# Reshaping a minibinder against riboflavin kinase

The target is a Lachnospiraceae riboflavin kinase, and the binder has 63 residues, forming three helices and a tail. All structures and outcomes here are computed, not measured.

Target sequence: MQNSEKKHPLYTLSGRIVHGRGIGKKAGMPTANLEITKDMVIPKLGVYASEVKLGGSKYTGVTNVGLRPTVDSDKDITIETYILNFDGDIYEETIELELFVLLRRQQKFEDMTMLLEQLRKDCDKAKKYFGV

Starting binder: QYYNSFYEAFGGGFLTLSDEQQDELIEVVREAEEAGGNDAAEDAFFDFAEKHNLKPYPLRRRV

Structure prediction before any mutation:
Amino acid sequence: MQNSEKKHPLYTLSGRIVHGRGIGKKAGMPTANLEITKDMVIPKLGVYASEVKLGGSKYTGVTNVGLRPTVDSDKDITIETYILNFDGDIYEETIELELFVLLRRQQKFEDMTMLLEQLRKDCDKAKKYFGV
Amino acid sequence: QYYNSFYEAFGGGFLTLSDEQQDELIEVVREAEEAGGNDAAEDAFFDFAEKHNLKPYPLRRRV
């Protein structure tokens, strides 16, 4: 249980939550992205256990910091967070996002089954890290 | 090919499911994947999502 001790976050970010773009066959199910600003320090790419502060409340999260190709061969930085035990409208809200530990680096998956299993593992690790 | 950007397209909805529903969806996707590759897997995923009224997470703003 010693690994459940919380430390200082590696990164603290704040900003507005915007719609992510859907990709895939049916445009997917858009998720929430932190709006990227010019002065933002971009964290190391990867998946993190995180905490989200919204209004007076704090939630556990899983945050993906990644790159997505654009149509013009440029790449977009994305900071997308899944918020555990949260069922509300967060779009256009401003949050504080603290990234505590890098769970893994960005990975490429050959099939959806492998990706889904990994997402579940990421979520489990974040829960374990925060003792929830 | 799939990258971490799956959170952006699929993963938020998947993670909102109960453990039992996550197991069920993975099984359905795996079976479709074995039968018809990635296209079939995606079809099965979205069919499951529609059947269970799976919402994006966080939710989209509504009018």
């Amino acid at each position: 249980m010693q690994n459940s001790e919380k430390k200082h976050p590696l990164y603290t970010l704040s900003g507005r939550i915007v719609h992510g773009r859907g990709i895939g066959k049916k445009a997917g199910m858009p998720t929430a992205n932190l709006e990227i600003t010019k002065d933002m320090v971009i964290p190391k790419l990867g998946v993190y256990a995180s905490e989200v502060k919204l209004g007076g409340s704090k939630y556990t999260g899983v945050t993906n910091v990644g790159l997505r190709p654009t149509v013009d061969s440029d790449k977009d930085i994305t900071i997308e967070t899944y918020i555990l035990n949260f069922d509300g409208d967060i779009y256009e809200e401003t949050i504080e996002l603290e990234l505590f530990v890098l769970l893994r680096r960005q990975q490429k998956f050959e099939d959806m089954t492998m990706l889904l299993e990994q997402l579940r593992k990421d979520c489990d690790k974040a829960k374990k890290y925060f003792g929830v | 090919q799939y990258y971490n950007s799956f959170y952006e397209a699929f993963g938020g909805g998947f993670l909102t499911l109960s453990d039992e529903q996550q197991d069920e969806l993975i099984e359905v996707v795996r079976e479709a994947e074995e039968a018809g590759g990635n296209d079939a897997a995606e079809d099965a995923f979205f069919d499951f999502a529609e059947k269970h009224n799976l919402k994006p997470y966080p939710l989209r703003r509504r009018v």

In the binder's first helix, Phe6, Phe10, Phe14 and Leu15 lie along a greasy surface formed by target Tyr82, Met112, Leu115, Leu116 and Leu119. The second helix pairs Asp23 with target Arg120, the third reaches target Lys25 and Lys26, and the tail rests Tyr57 against target Tyr82. Each round alters the incumbent, the best design so far.

## Round 1: alanine in place of Gly11, phenylalanine in place of Leu15, serine in place of Thr16

The modelled interface improves, and all three substitutions carry forward. Phe15 keeps leucine's contacts with target Tyr82 and Leu119, adds Val62, Leu84 and Cys123, and forms a backbone hydrogen bond with Asn85. In the shifted pose, Ala11 also meets target Tyr82, while Ser16 stays peripheral. Fuller hydrophobic packing may explain the gain, though no substitution is isolated.

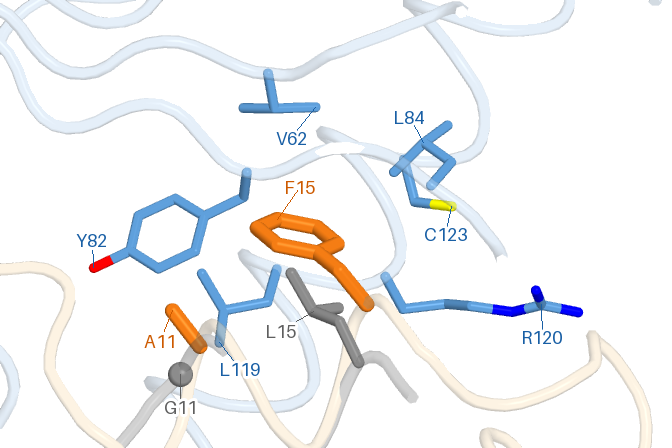
Phenylalanine in place of Leu15 and alanine in place of Gly11, old side chains gray and new orange, with target Val62, Tyr82 and Leu119 in blue. The close-ups each come from a single predicted structure, whose polar contacts are dashed; the text goes by what most predictions agree on, which may be fewer bonds.

## Round 2: methionine in place of Gln22, asparagine in place of His52

The predicted effect is strongly negative. Met22 trades a hydrogen bond to target Arg120 for packing against Leu119 and Arg120, and the binder shifts, loosening Phe10, Ala11 and Phe14. Position 52 has no lasting contact either way, so the cause is unclear.

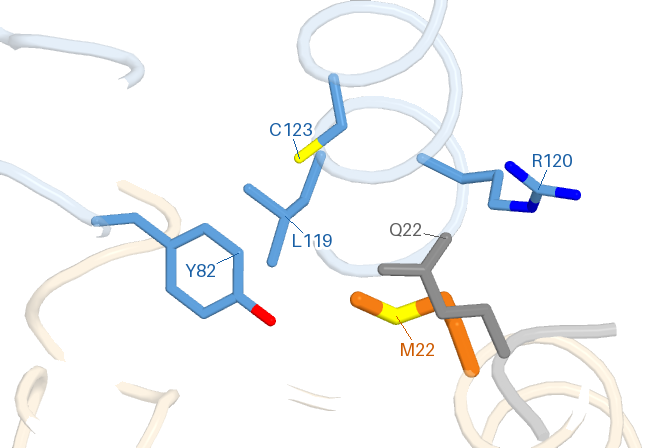
Methionine in place of Gln22, with target Leu119 and Arg120.

## Round 3: isoleucine in place of Leu25, methionine in place of Phe45, tryptophan in place of Leu59

This combination is expected to reduce affinity. Met45 retains target Met112 but loses Leu116, perhaps because it covers less surface than a ring. Trp59 gains target Met29, and position 25 remains marginal.

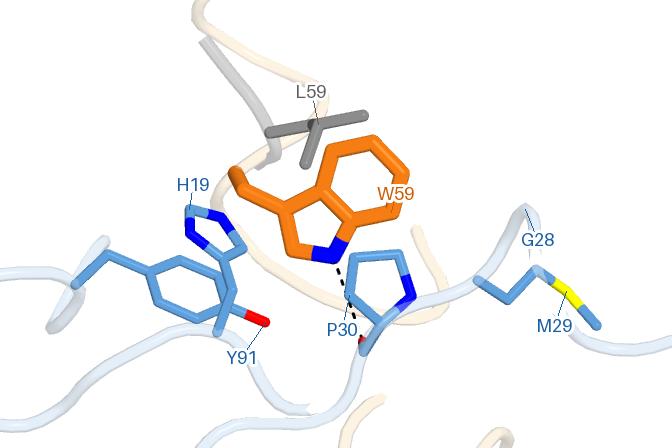
Tryptophan in place of Leu59, with target Met29 and Pro30.

## Round 4: proline in place of Ala9, phenylalanine in place of Arg60, tyrosine in place of Arg61

The modelled interface deteriorates. The tail exchanges Arg60's salt bridge to target Asp89 for backbone bonds with target Ala32 and Ile79. Position 9 moves from target Met29 to Ile23, and proline may strain the first helix.

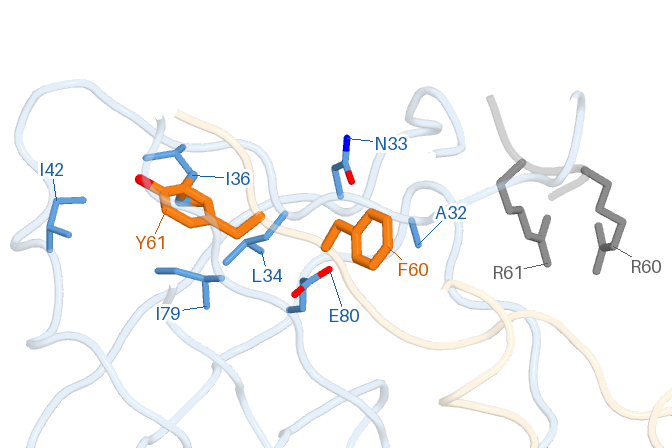
Phenylalanine in place of Arg60 and tyrosine in place of Arg61, old binder overlaid on the new pose, with target Ala32 and Ile79.

## Round 5: glutamate in place of Ile26, methionine in place of Arg62

Predicted affinity falls sharply. Ile26 lies against target Leu116, Glu117 and Arg120, whereas glutamate offers only a salt bridge to Arg120. Position 62 stays unengaged, so lost packing is the likelier cause.

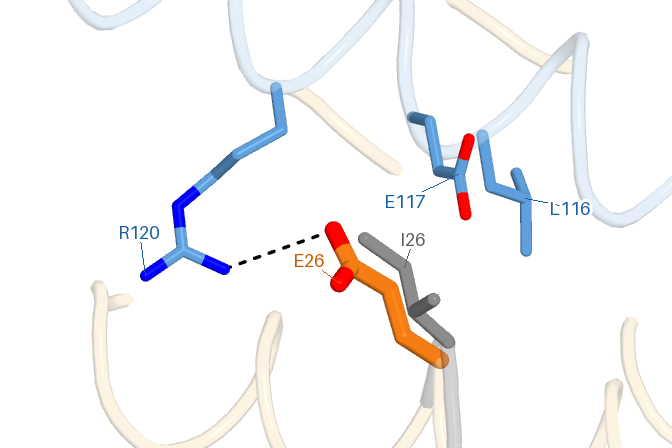
Glutamate in place of Ile26, with target Leu116, Glu117 and Arg120.

## Round 6: lysine in place of Tyr3, isoleucine in place of both Ala11 and Tyr57

The modelled interface deteriorates badly. Ile57 lacks tyrosine's contacts with target Tyr82, Phe86 and Ile90 and its hydrogen bond to Ile83, suggesting that the large ring matters. Ile11 still meets target Tyr82, and position 3 only grazes the surface.

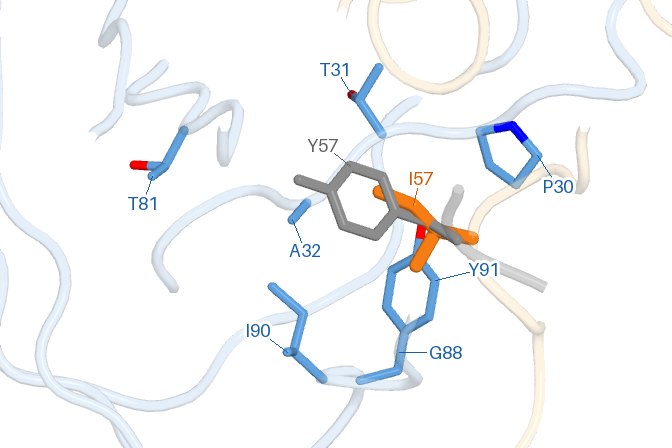
Isoleucine in place of Tyr57, with target Ala32, Ile90 and Tyr91.

## Round 7: valine in place of Ile26, tyrosine in place of Arg62

The pair is expected to reduce affinity greatly. Val26 keeps target Leu116 but loses Glu117 and Arg120, while Tyr62 finds target Pro69 in a shifted pose. Isoleucine's extra reach appears useful.

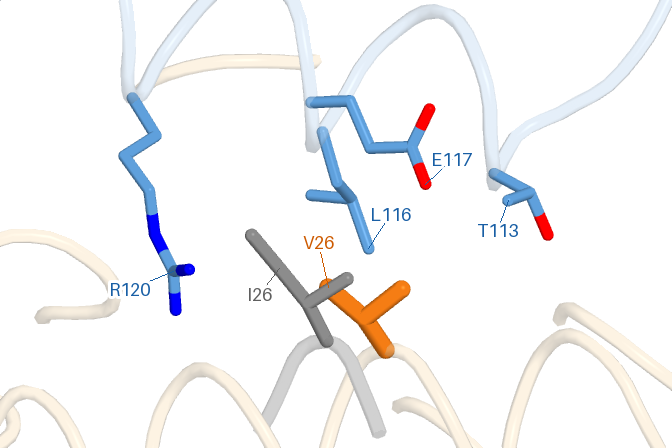
Valine in place of Ile26, with target Leu116, Glu117 and Arg120.

## Round 8: phenylalanine in place of Tyr7, proline in place of Ala11, valine in place of Arg60

Here the predicted effect is large and negative. Phe7 trades target Leu119 for Glu80 and Tyr82, and Val60 cannot form a salt bridge. Pro11 nearly leaves target Tyr82 and, lacking a backbone amide hydrogen, may distort its helix.

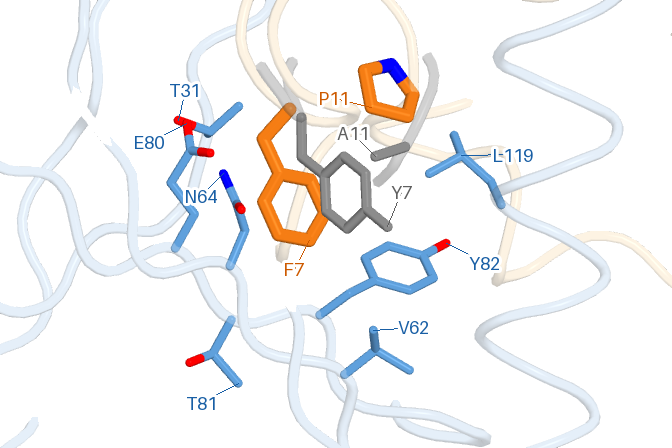
Phenylalanine in place of Tyr7 and proline in place of Ala11, with target Asn64, Glu80 and Tyr82.

## Round 9: asparagine in place of Tyr3, leucine in place of Val29

The modelled interface deteriorates markedly. Asn3 settles against target Lys108, and Leu29 swaps target Leu116 for Thr113. The bulkier leucine may drive the accompanying shift, which pulls Phe15 off target Val62 and Leu84.

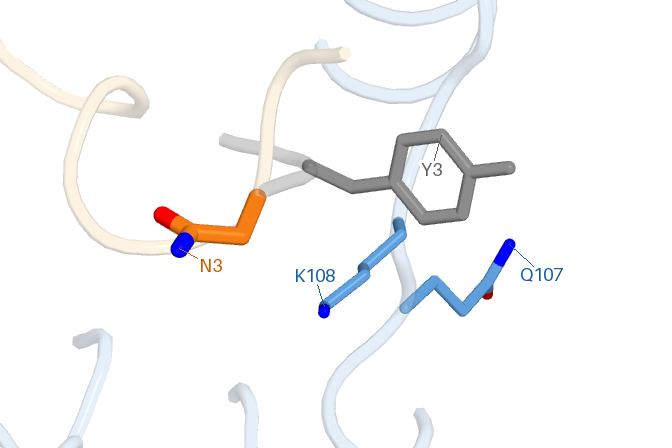
Asparagine in place of Tyr3, old binder overlaid, with target Gln107 and Lys108.

## Round 10: leucine in place of Tyr3, asparagine in place of Phe14, aspartate in place of Asn38

A steep drop in affinity is predicted. Phe14 covers target Leu116, Leu119 and Arg120, a patch probably ill suited to small, polar asparagine. The binder moves, bonding Asn14's backbone to target Gly88 and bringing Leu3 against target Ile23 and Lys108. Position 38 remains marginal.

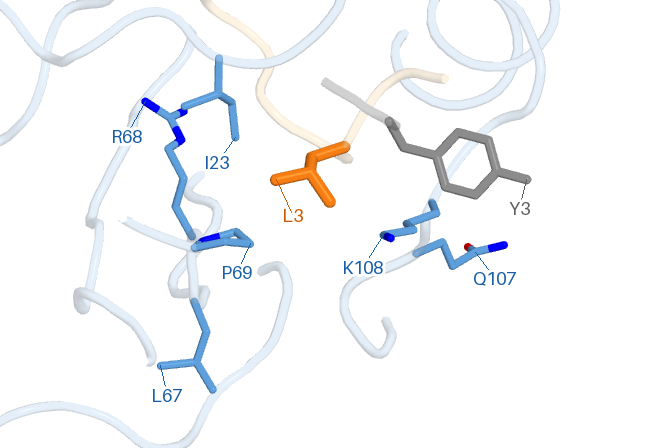
Leucine in place of Tyr3, old binder overlaid, with target Ile23 and Lys108.

## Round 11: isoleucine in place of Phe15, tryptophan in place of Ala41

The predicted effect is roughly neutral, and the incumbent stays. Ile15 leaves phenylalanine's pocket for target Asp87. Where alanine only brushes target Met112, Trp41 spans target Ile23, Gly24, Met29 and Met112, possibly compensating in the altered pose.

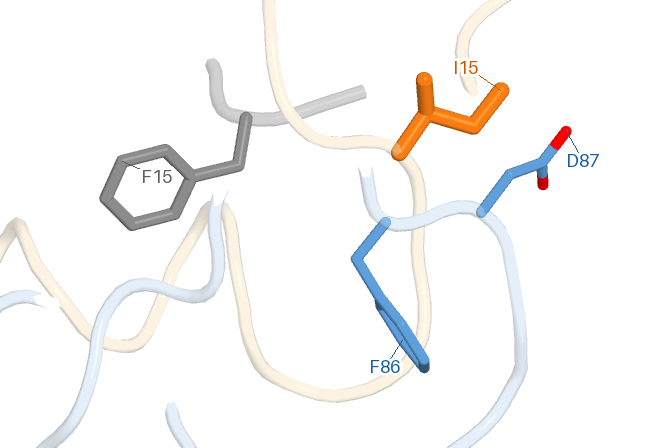
Isoleucine in place of Phe15, old binder overlaid, with target Phe86 and Asp87.

## Round 12: isoleucine in place of Ala41, glutamine in place of Arg60

The modelled interface deteriorates severely. Ile41 presses closer to target Met112, but Gln60 loses the bridge to target Asp89. The binder also shifts, separating Asp19 from target Lys127, so lost charge pairs may outweigh the packing.

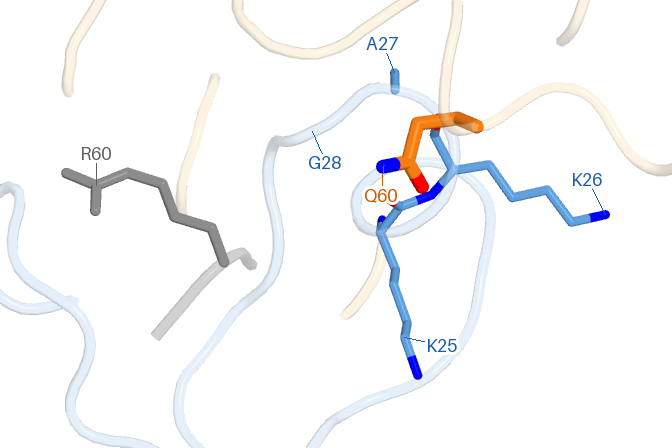
Glutamine in place of Arg60, old binder overlaid, with target Lys25 and Lys26.

## Round 13: alanine in place of Phe14, lysine in place of Arg61

These substitutions are expected to reduce affinity substantially. Ala14 abandons target Leu116, Leu119 and Arg120 as the pose changes, while position 61 stays free. The missing ring is again the likely cost.

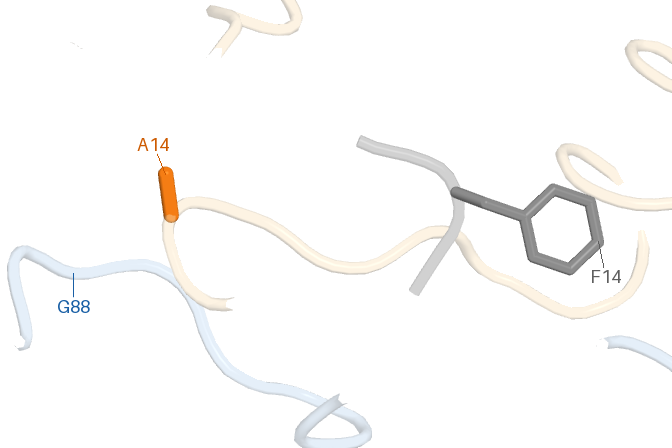
Alanine in place of Phe14, old binder overlaid, with target Gly88.

## Round 14: methionine in place of Phe46, aspartate in place of Leu59, leucine in place of Arg60

The predicted effect is negative. None of the new side chains holds the target. Of the old ones, only Arg60 does so firmly, making its bridge to target Asp89 a plausible loss.

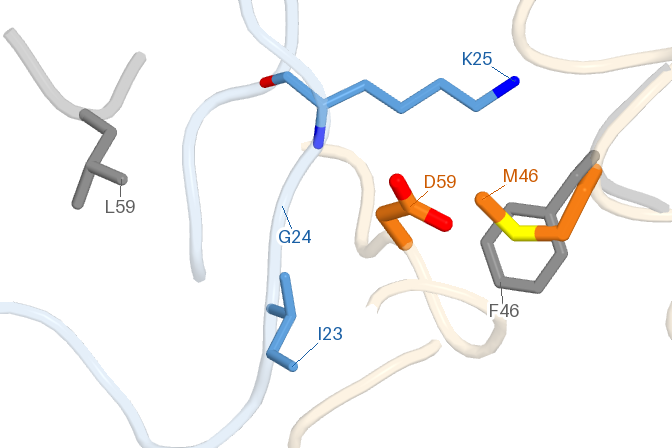
Aspartate in place of Leu59 and methionine in place of Phe46, old binder overlaid, with target Ile23 and Lys25.

## Round 15: valine in place of Phe15, isoleucine in place of Leu54, alanine in place of Pro58

The modelled interface deteriorates. Valine seems too small for phenylalanine's pocket and merely skims target Tyr82, Phe86 and Asp87 as the binder moves. Positions 54 and 58 have little contact before or after.

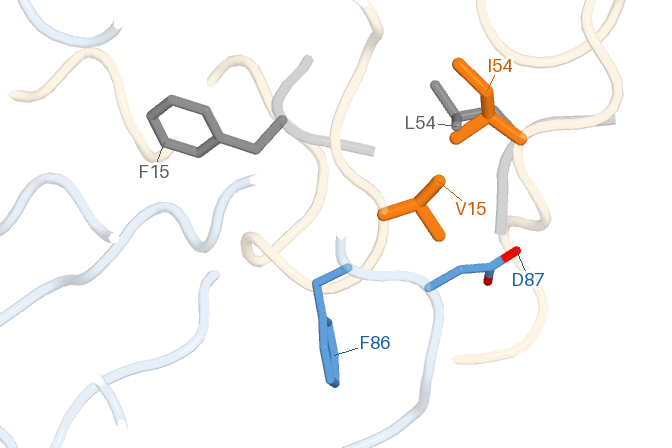
Valine in place of Phe15 and isoleucine in place of Leu54, old binder overlaid, with target Phe86 and Asp87.

## Round 16: tyrosine in place of Asp19, tryptophan in place of Asp23, histidine in place of Asn38

Predicted affinity drops steeply. Both aromatics touch target Arg120, but the aspartates' salt bridges to Arg120 and Lys127 vanish. His38 gains target Glu110 and Asp111, apparently too little to offset the lost charge pairing.

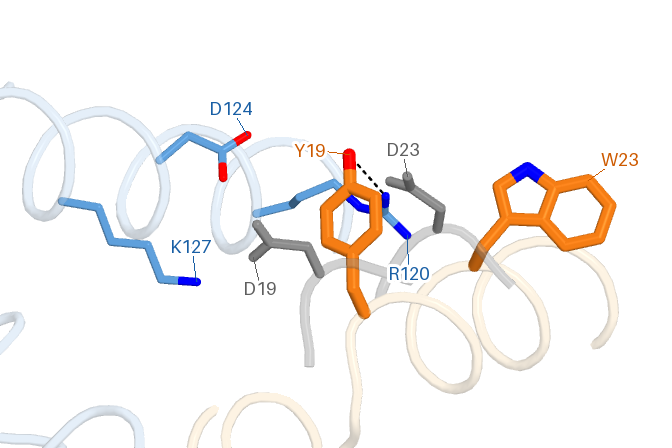
Tyrosine in place of Asp19 and tryptophan in place of Asp23, with target Arg120 and Lys127.

## Round 17: glutamine in place of Phe10, isoleucine in place of Ala41

The predicted effect is strongly negative. Position 10 leaves target Met112 for Met29, while Ile41 meets target Met112 and the pose shifts. Losing the ring may hurt, though Ile41 also features in round 12's decline.

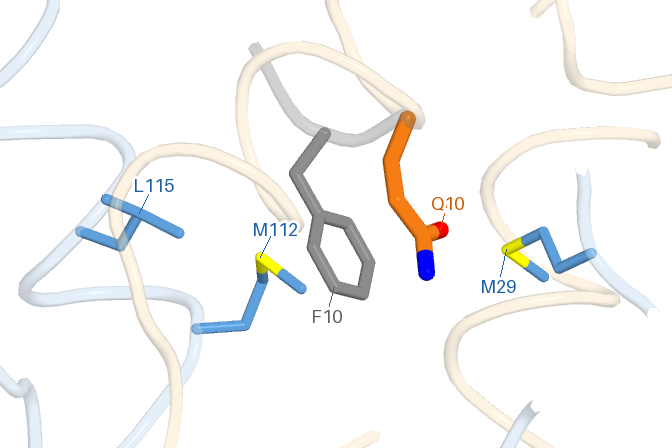
Glutamine in place of Phe10, with target Met29 and Met112.

## Round 18: methionine in place of Gln22, valine in place of Leu54

This pair is expected to enhance affinity, and both substitutions join the incumbent. Met22 gives up glutamine's hydrogen bond but lies against target Arg120 and Cys123, plausibly extending the hydrophobic patch around Phe15. Val54 loses leucine's faint touch on target Met29. Met22 also appears in round 2, so its companion substitution seems to matter, in a way the contacts do not explain.

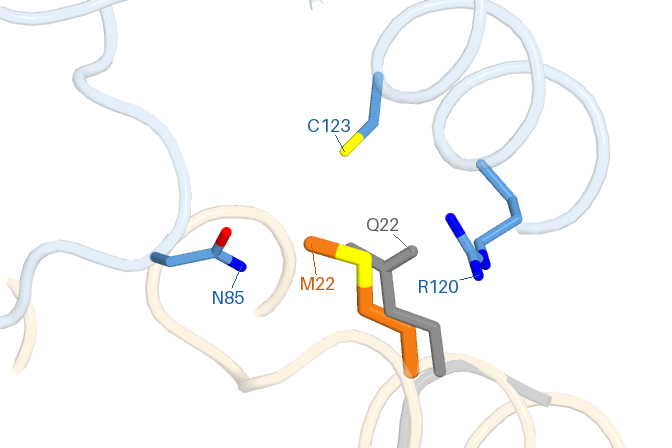
Methionine in place of Gln22, with target Arg120 and Cys123.

## The resulting design

The round 18 design is best overall, with a modelled interface far better than the starting one. It carries Ala11, Phe15, Ser16, Met22 and Val54.

Final binder: QYYNSFYEAFAGGFFSLSDEQMDELIEVVREAEEAGGNDAAEDAFFDFAEKHNVKPYPLRRRV

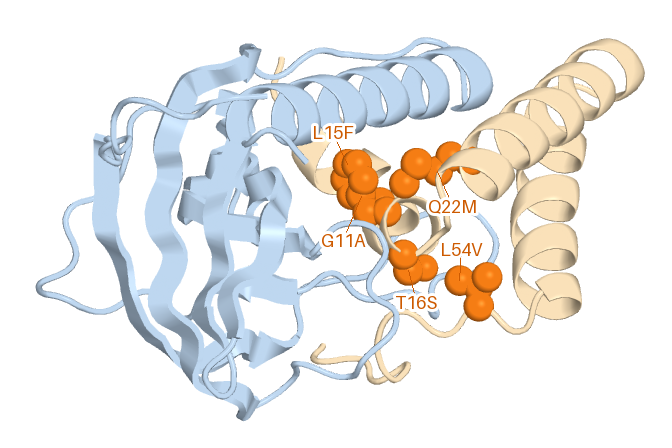
The final complex, target pale blue and binder pale orange, with substituted side chains as orange spheres.

## What this target wants

The predictions favor broad hydrophobic coverage: aromatic rings at binder positions 10, 14 and 45 over target Met112, Leu116 and Leu119, supported by Ile26 and Val29. They favor Phe15 in the pocket bounded by target Val62, Tyr82 and Cys123, with small Ala11 and flexible Met22 nearby, the latter paired with Val54. In the tail, Tyr57 suits target Tyr82, Ile90 and Tyr91. At the rim, acidic binder residues 19 and 23 complement target Lys127 and Arg120.

Because substitutions come in groups, individual preferences remain inferences. Still, the predictions argue against prolines in the first helix, smaller side chains at 14, 26 or 57, isoleucine at 41, and replacing the rim aspartates or Arg60. A smaller residue at 15 breaks even only alongside Trp41, and new contacts elsewhere seldom make up for disturbing the hydrophobic center.